A patch of protein surface that mixes valines with lysines, arginines and glutamines asks two things of a binder at once. It has to cover the greasy carbon, including the long stems of the basic side chains, while leaving the charged and polar tips with water or a suitable partner. That is the problem here, on the strands and adjoining loop of an SRPBCC family protein from Bacteroidota, and the binder is a nanobody.

The target sequence: MEIESRVGQVMASQKYVFQLLSDFNNIAKFIPNEQVSDFVSDADSCSFTINNIGKFGMRIIEREPSKLLKIANDYQVPFSFNMWIQLKDVDTKDTRVKITLRAELNPLLKVVAQKPLTSFVEALVTKMETIRE

The starting nanobody: QVKLEESGGGLVQAGGSLRLSCAASGSTSSIAFLGWFRQAPGKEREFVADINWRTRITYYADSVKGRFTIYRDNYKNTVYLQMNSLKPEDTAVYYCNALTSTNLTDYWGQGTQVTVSS

Predicted starting complex, target first:
């Protein structure tokens, strides 16, 4: 399963946005918190519990300065995934962002997961659009 | 692939107006933003304005705010740039640009010359 967000606009420099998103201690405020508990992070990784599903872990596995973050599973999770955050500068305080999520789901989970995962990546982009330098 | 065709450039006196047009064709469903950059001789290309294709929200460089207006055609894949109160500093080649959702890939038009005489 692959889900792509809309392209968002962030009124901050590409360098600032990349530096902010490159540290999971900063990313906590972008995680939708209505359904998440026990969030713990360091610069490269985080773990948390999704209510009624289980514990998840994520780790940044690739950083292309100012252009791309690649994120993968850090621990055993119900399904494997990768997430890409792509950035492109348009002007000094205008950065465009896109999130791609790829998940390896069994057939039963595919049917029920598409809307929640789509809403998750869209919510991330919406929260990123609130970033200011 | 997205193809972009600009028109409407020309020579105008300072204080005058021009309207540029850019028509998009090809894989236009991937367009996230459509708009304009410009490049004066010996300078780097700079952002002018664009419009979010889905939401119609517009964005402007500080140097053109209040003088330039970007808007979308209601019925075709065309964007317009209304340039008012033109200054000699606005003299440049104006390039239409489409930023697409596919890997944030840019597509560029051939450019149209705008010359503002004092």
């Amino acid at each position: 399963m692959e889900i792509e967000s809309r392209v968002g606009q962030v009124m901050a420099s590409q360098k600032y946005v990349f530096q902010l998103l490159s540290d999971f201690n900063n990313i906590a405020k972008f995680i939708p918190n209505e359904q998440v508990s026990d969030f713990v992070s360091d610069a490269d990784s985080c773990s948390f519990t999704i209510n009624n599903i289980g514990k998840f872990g994520m780790r940044i596995i690739e950083r292309e300065p100012s252009k791309l973050l690649k994120i993968a599973n850090d621990y055993q999770v119900p399904f494997s995934f990768n997430m890409w955050i792509q950035l492109k500068d348009v002007d000094t305080k205008d950065t465009r962002v896109k999130i791609t999520l790829r998940a390896e789901l069994n057939p039963l989970l595919k049917v029920v997961a598409q809307k929640p995962l789509t809403s998750f990546v869209e919510a991330l982009v919406t929260k990123m659009e609130t970033i200011r330098e | 692939q997205v193809k972009l065709e600009e028109s409407g450039g020309g020579l105008v006196q300072a204080g005058g107006s021009l309207r540029l047009s850019c028509a998009a064709s090809g894989s236009t469903s991937s367009i996230a933003f459509l708009g304009w950059f410009r490049q004066a001789p010996g300078k780097e290309r700079e952002f002018v304005a664009d419009i979010n294709w889905r939401t119609r929200i517009t964005y402007y460089a500080d140097s053109v705010k209040g003088r330039f207006t970007i808007y979308r055609d209601n019925y075709k894949n065309t964007v317009y740039l209304q340039m008012n109160s033109l200054k000699p500093e606005d003299t440049a080649v104006y390039y239409c640009n489409a930023l697409t959702s596919t890997n944030l890939t840019d597509y560029w038009g051939q450019g149209t010359q705008v010359t503002v005489s004092s």

Every structure here is predicted, and every binding outcome is inferred from those predictions, with nothing measured. Residues are numbered sequentially along each chain, without an antibody numbering scheme.

In the starting model, all three of the nanobody's binding loops, the CDRs, reach the target. Binder Asp50 forms a salt bridge with target Arg96, and binder Asp106 forms another with target Lys88. The nanobody's framework joins in too, laying Phe47 against the target's Val90 and Asp91. Each round makes one edit to the running best, which to begin with is this design.

Swap in Asn103Thr and the binder ends up much weaker in the prediction. Asn103, in CDR3, only grazes the target's Gln86 and Lys98, yet with threonine there the nanobody has no reliable placement on the target. Such light contacts do not explain so large a loss.

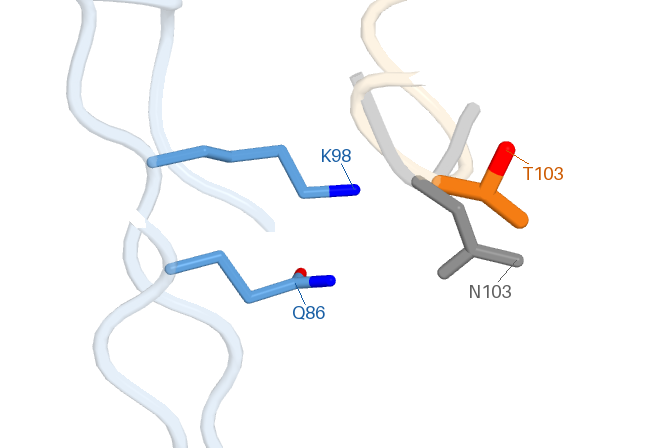
Asn103Thr near target Gln86 and Lys98, with the old side chain in gray, the new one in orange and target residues in blue. Each close-up shows one of several predicted models, with close polar atoms joined by dashes; some don't hold up in repeat predictions, and the text doesn't count them.

The predicted binding verdict on Asn103Arg: worsened. Arginine puts a long, positive side chain where asparagine brushed target Gln86 and Lys98, and the modelled complex becomes uncertain. Repulsion from the lysine is conceivable, but neutral threonine fares worse still, so the loop may simply rely on asparagine for its shape.

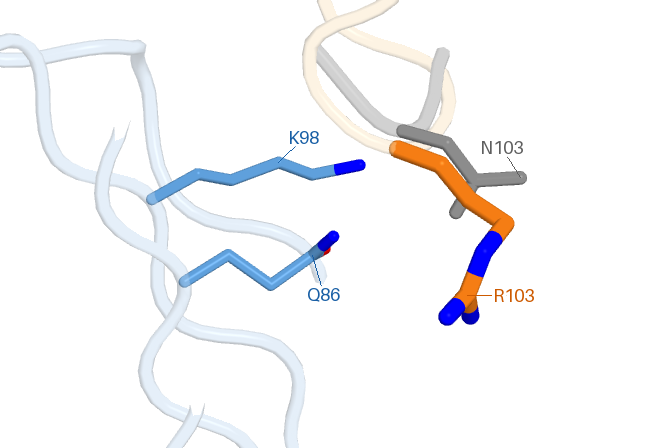
Asn103Arg beside target Gln86 and Lys98.

When Phe33Asp is introduced into the running best, predicted binding declines. The CDR1 phenylalanine rests against the target's Val7 and Arg96, and the aspartate version finds no convincing way to dock. An acid might look like a natural partner for arginine, but it probably cannot replace the broad nonpolar face that the ring offers to both residues.

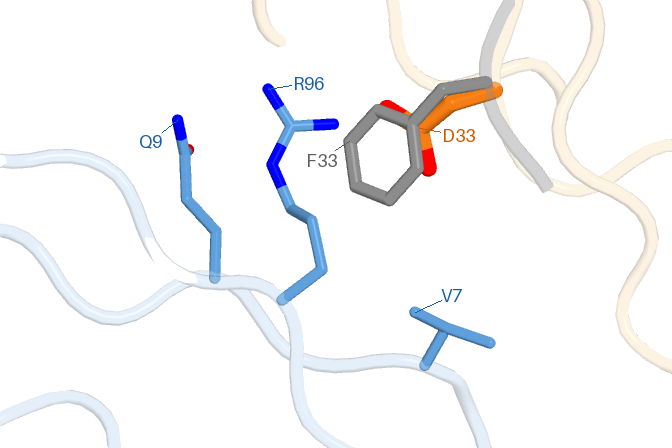
Phe33Asp laid onto the earlier design's pose, with target Val7, Gln9 and Arg96.

Swap in Tyr59Phe and the nanobody is expected to be a weaker binder. Tyr59, in CDR2, lies against target Gln9 and hydrogen-bonds to it. Phenylalanine keeps the ring and drops only the hydroxyl, which is enough to leave the binding geometry in doubt. That suggests the hydrogen bond is a valuable part of this contact.

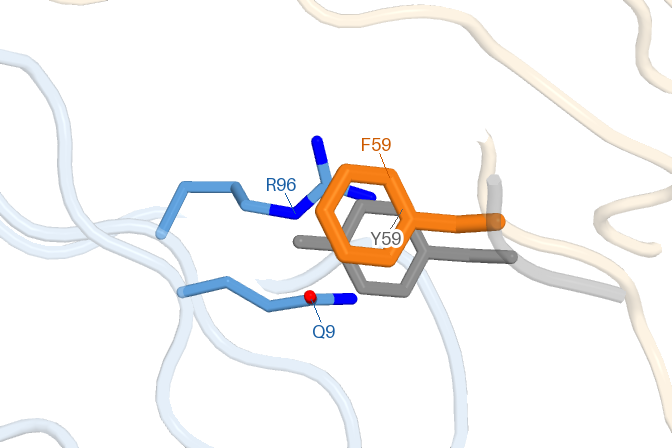
Tyr59Phe with target Gln9 and Arg96.

For Tyr59Glu, the computed verdict is that binding worsens. The tyrosine's packing and hydrogen bond with target Gln9 give way to no dependable arrangement. Charged glutamate can accept hydrogen bonds but, like phenylalanine, has no side-chain donor, so this position may want a donor, or at least an uncharged polar group.

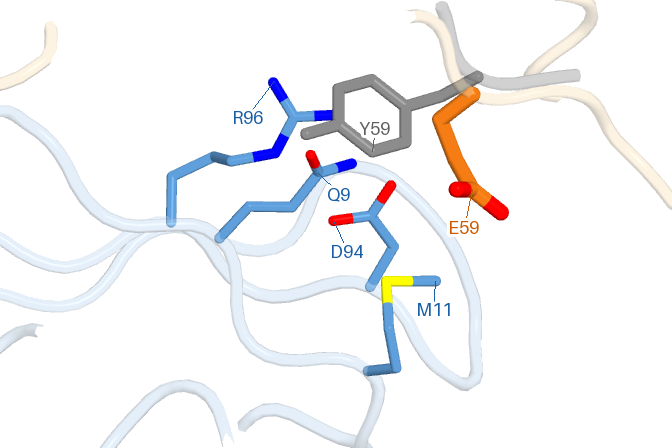
Tyr59Glu among target Gln9, Met11, Asp94 and Arg96.

When Leu99Gln goes into the running best, modelled binding declines sharply. This CDR3 leucine leans on target Lys88 and Arg96, the same residues that the binder's aspartates hold in salt bridges. With glutamine, no clear binding mode emerges. A likely reading is that leucine shelters the carbon stems of those basic side chains, a job poorly suited to a polar amide.

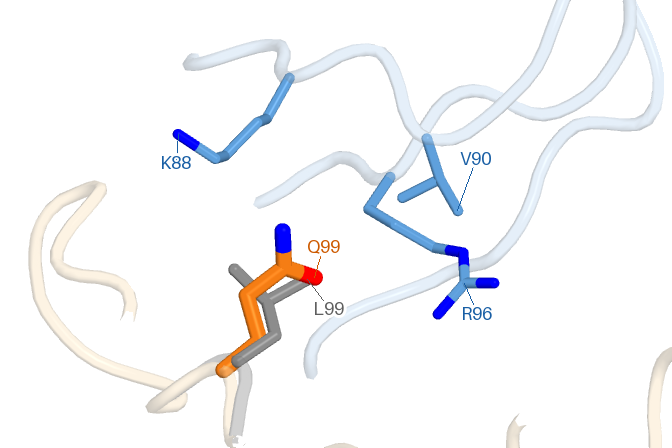
Leu99Gln overlaid on the earlier design's pose, with target Lys88, Val90 and Arg96.

Put in Phe33Arg and the prediction is a far weaker binder. The ring that covered target Val7 and Arg96 is gone, and the nanobody can no longer be placed with confidence. Beyond the lost packing, the edit would bring a positive charge close to Arg96, which may be why it costs more than aspartate does in the same design.

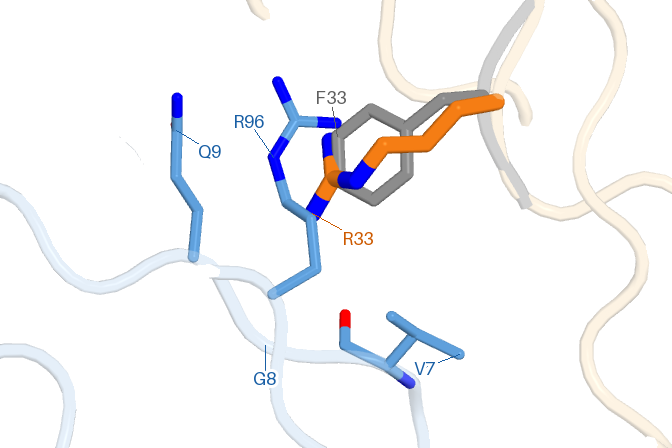
Phe33Arg laid onto the earlier design's pose, with target Val7, Gly8, Gln9 and Arg96.

The modelled verdict on Ser101Met: binding is much worse. Ser101, in CDR3, hydrogen-bonds through its backbone to target Lys98. Methionine could in principle keep that bond, yet the variant has no trustworthy fit. Perhaps a long nonpolar side chain is a poor match for the polar groups around this position.

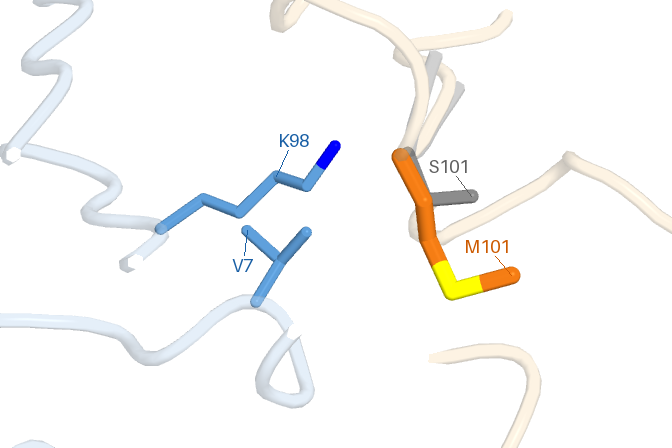
Ser101Met next to target Val7 and Lys98.

When Ala32Val is introduced, predicted binding falls steeply. The alanine's methyl group, in CDR1, sits against target Val7, whereas the valine variant does not settle into a credible complex. Enlarging a hydrophobic contact helps only if there is room, and a branched side chain may well crowd either the target or its own loop.

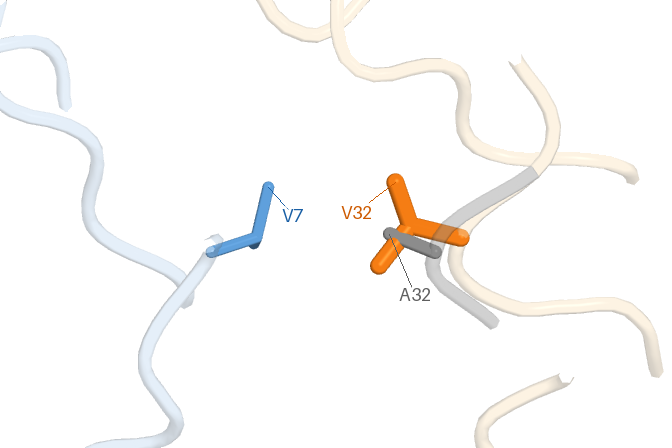
Ala32Val opposite target Val7.

Swap in Ser101Tyr and the binder comes out weaker in the model. In place of serine's backbone bond to target Lys98 there is only an uncertain docking. Tyrosine is bulkier than methionine yet does less harm, so size alone seems not to govern this position, and a polar tip may count for something.

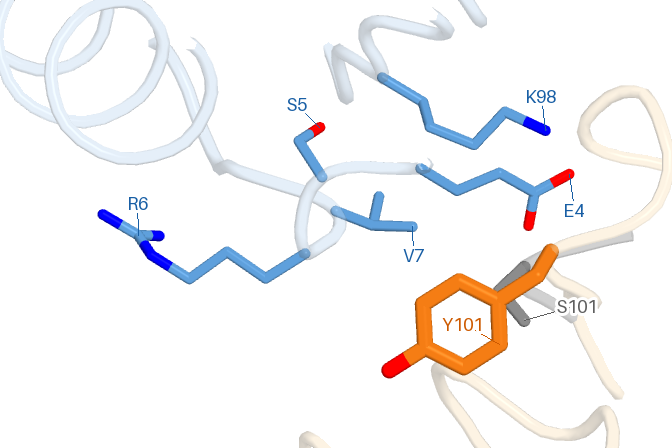
Ser101Tyr with target Glu4, Ser5, Arg6, Val7 and Lys98.

The predicted binding verdict on Ser101Gln: improved. Glutamine keeps the backbone hydrogen bond to target Lys98 and adds a hydrogen bond to the backbone of target Ser5. It is about as long as methionine, so the benefit plausibly comes from delivering an amide at a suitable distance, which neither short serine nor rigid tyrosine can do. Gln101 becomes part of the running best.

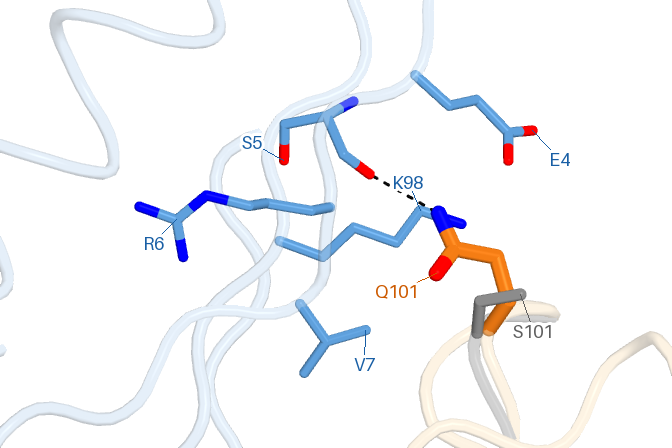
Ser101Gln with target Glu4, Ser5, Arg6, Val7 and Lys98.

When Phe33Asp is introduced into this new running best, computed binding declines steeply. Once again the ring's contact with target Val7 and Arg96 is removed, and the complex loses definition. The added hydrogen bond from CDR3 apparently cannot make up for missing packing in CDR1.

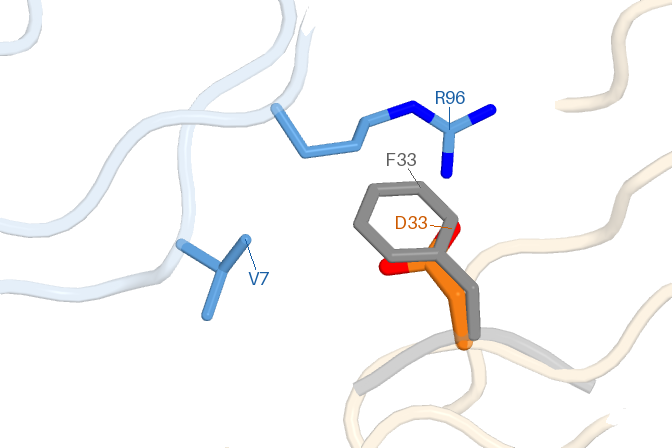
Phe33Asp superimposed on the earlier design's pose, with target Val7 and Arg96.

Swap in Leu104Asp and the expected result is a much weaker binder. Leu104, in CDR3, nestles among the target's Val7, Gln86, Leu87, Lys88 and Lys98, while the aspartate variant has no secure position on the target. Despite the lysines, this spot seems to behave as a nonpolar pocket, where a carboxylate would shed water and get little in return.

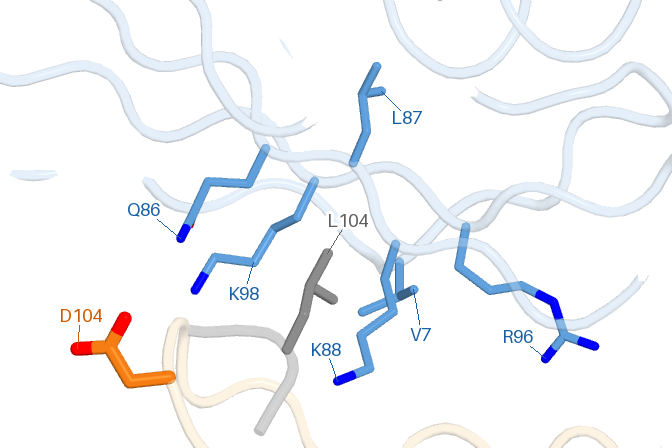
Leu104Asp laid onto the earlier design's pose, with target Val7, Gln86, Leu87, Lys88, Arg96 and Lys98.

For Tyr59Asn, the computed verdict is that binding improves greatly. Asparagine keeps the hydrogen bond to target Gln9 and gives up the ring's packing. Together with the phenylalanine and glutamate results, this suggests that a neutral hydrogen-bonding group is what matters, and that a compact one fits best.

Contacts also shift in CDR3, which may contribute. Binder Gln101 now touches target Val7, and target Lys88 gains a backbone hydrogen bond from binder Leu104 and packing from Asp106, while losing its contact with binder Leu99. Asn59 is carried forward alongside Gln101.

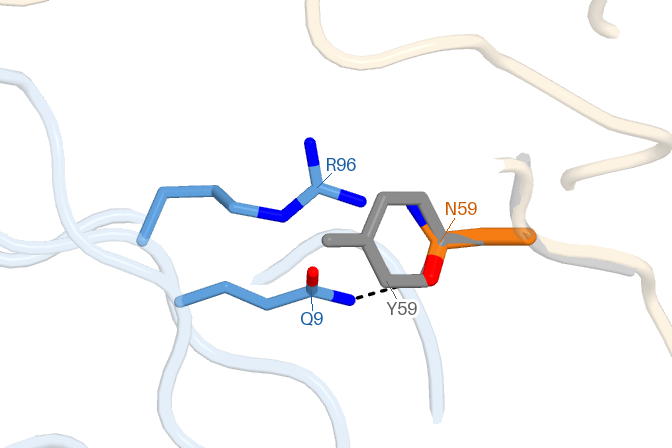
Tyr59Asn with target Gln9 and Arg96.

When Arg54Trp enters the running best, predicted binding holds about steady. Arg54, in CDR2, sits close to the like-charged target Arg6, and tryptophan removes that pairing but makes no lasting contact of its own. The repulsion may be mild to begin with, perhaps screened by water. The running best keeps Arg54.

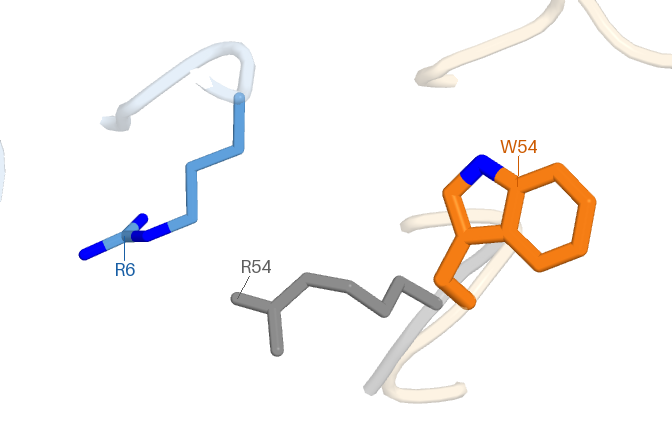
Arg54Trp near target Arg6.

Swap in Leu104Phe and the nanobody ends up a stronger binder in the prediction. Phenylalanine retains leucine's packing against target Val7, Gln86, Leu87 and Lys98 and the backbone hydrogen bond to Lys88, and it also presses against Lys88, Arg96 and Val97. The larger ring appears to fill the pocket more completely, while supplying the nonpolar surface that aspartate lacks.

Nearby, binder Phe33 picks up target Gln9, and binder Gln101 moves its packing from target Val7 to Ser5 and Arg6. Phe104 joins the running best.

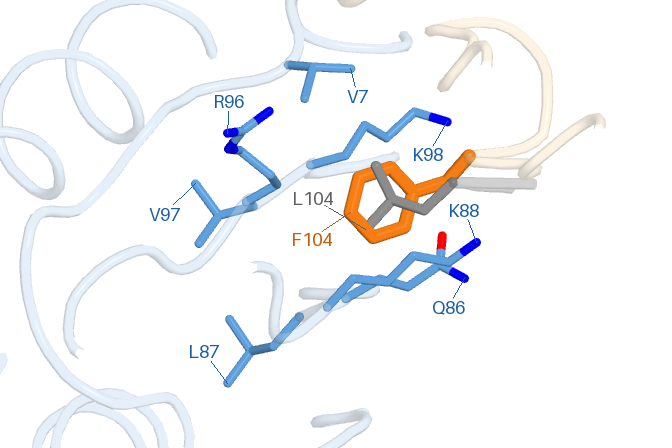
Leu104Phe among target Val7, Gln86, Leu87, Lys88, Arg96, Val97 and Lys98.

The modelled verdict on Phe33Arg in this updated binder: much worse. The phenylalanine now spans target Val7, Gln9 and Arg96, and replacing it leaves no reliable complex. As before, lost ring packing and a positive charge beside Arg96 are the likely causes.

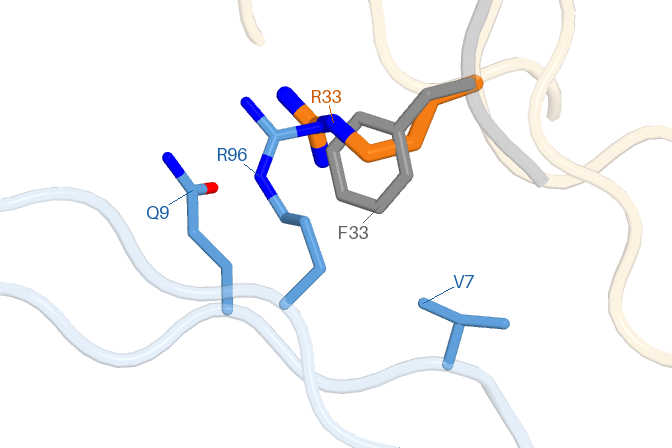
Phe33Arg overlaid on the earlier design's pose, with target Val7, Gln9 and Arg96.

When Phe33Glu is introduced into the running best, expected binding drops a long way. Glutamate reaches farther than aspartate, but no well-defined interface replaces the ring's contacts with target Val7, Gln9 and Arg96. Since charges of both signs fail here, the simplest inference is that the position needs nonpolar surface. Phe33 stays.

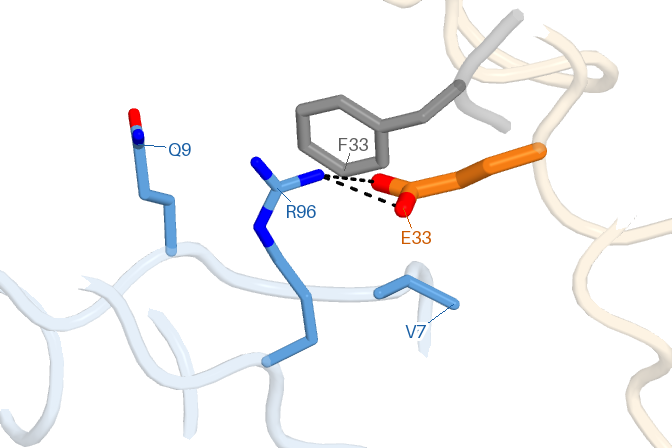
Phe33Glu with target Val7, Gln9 and Arg96.

The best design overall carries Tyr59Asn, Ser101Gln and Leu104Phe. It is predicted to bind far better than the starting nanobody, and its interface is modelled with confidence.

Its sequence: QVKLEESGGGLVQAGGSLRLSCAASGSTSSIAFLGWFRQAPGKEREFVADINWRTRITNYADSVKGRFTIYRDNYKNTVYLQMNSLKPEDTAVYYCNALTQTNFTDYWGQGTQVTVSS

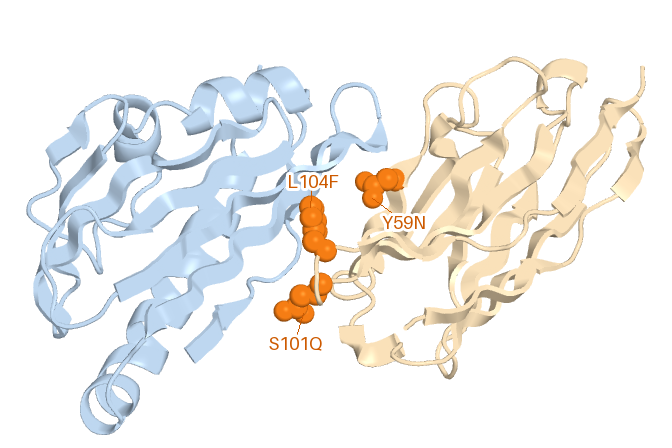
The whole final complex, with the target in pale blue, the binder in pale orange and the side chains that differ from the start as orange spheres.

What the predictions favor on this target is nonpolar cover over Val7 and the neighboring basic side chains. On the binder, that means a large hydrophobic ring at 104, phenylalanine at 33, leucine at 99 and a small alanine at 32. In the final model Leu99 again touches both target Lys88 and Arg96. The binder's Asp50 and Asp106 salt bridges and its Phe47 packing are also present, although no round tests them.

Around that core, the predictions favor neutral amides of suitable length. Binder Asn59 hydrogen-bonds to target Gln9, and binder Gln101 reaches the backbone of target Glu4 and Ser5 while its own backbone holds Lys98. Binder Asn103, which ends with a backbone hydrogen bond to target Glu4, does better than either replacement tried, whereas position 54 tolerates arginine or tryptophan.

The things to avoid, by the same predictions, are a charge of either sign at binder position 33, aspartate at 104, a polar swap at 99, extra bulk at 32, phenylalanine or glutamate at 59, and methionine or tyrosine at 101. Above all, the target's lysines and arginines are no general invitation to add acids: every new acid tried lowers predicted binding, and the models prefer hydrophobic side chains packed against these residues, with uncharged hydrogen bonds alongside.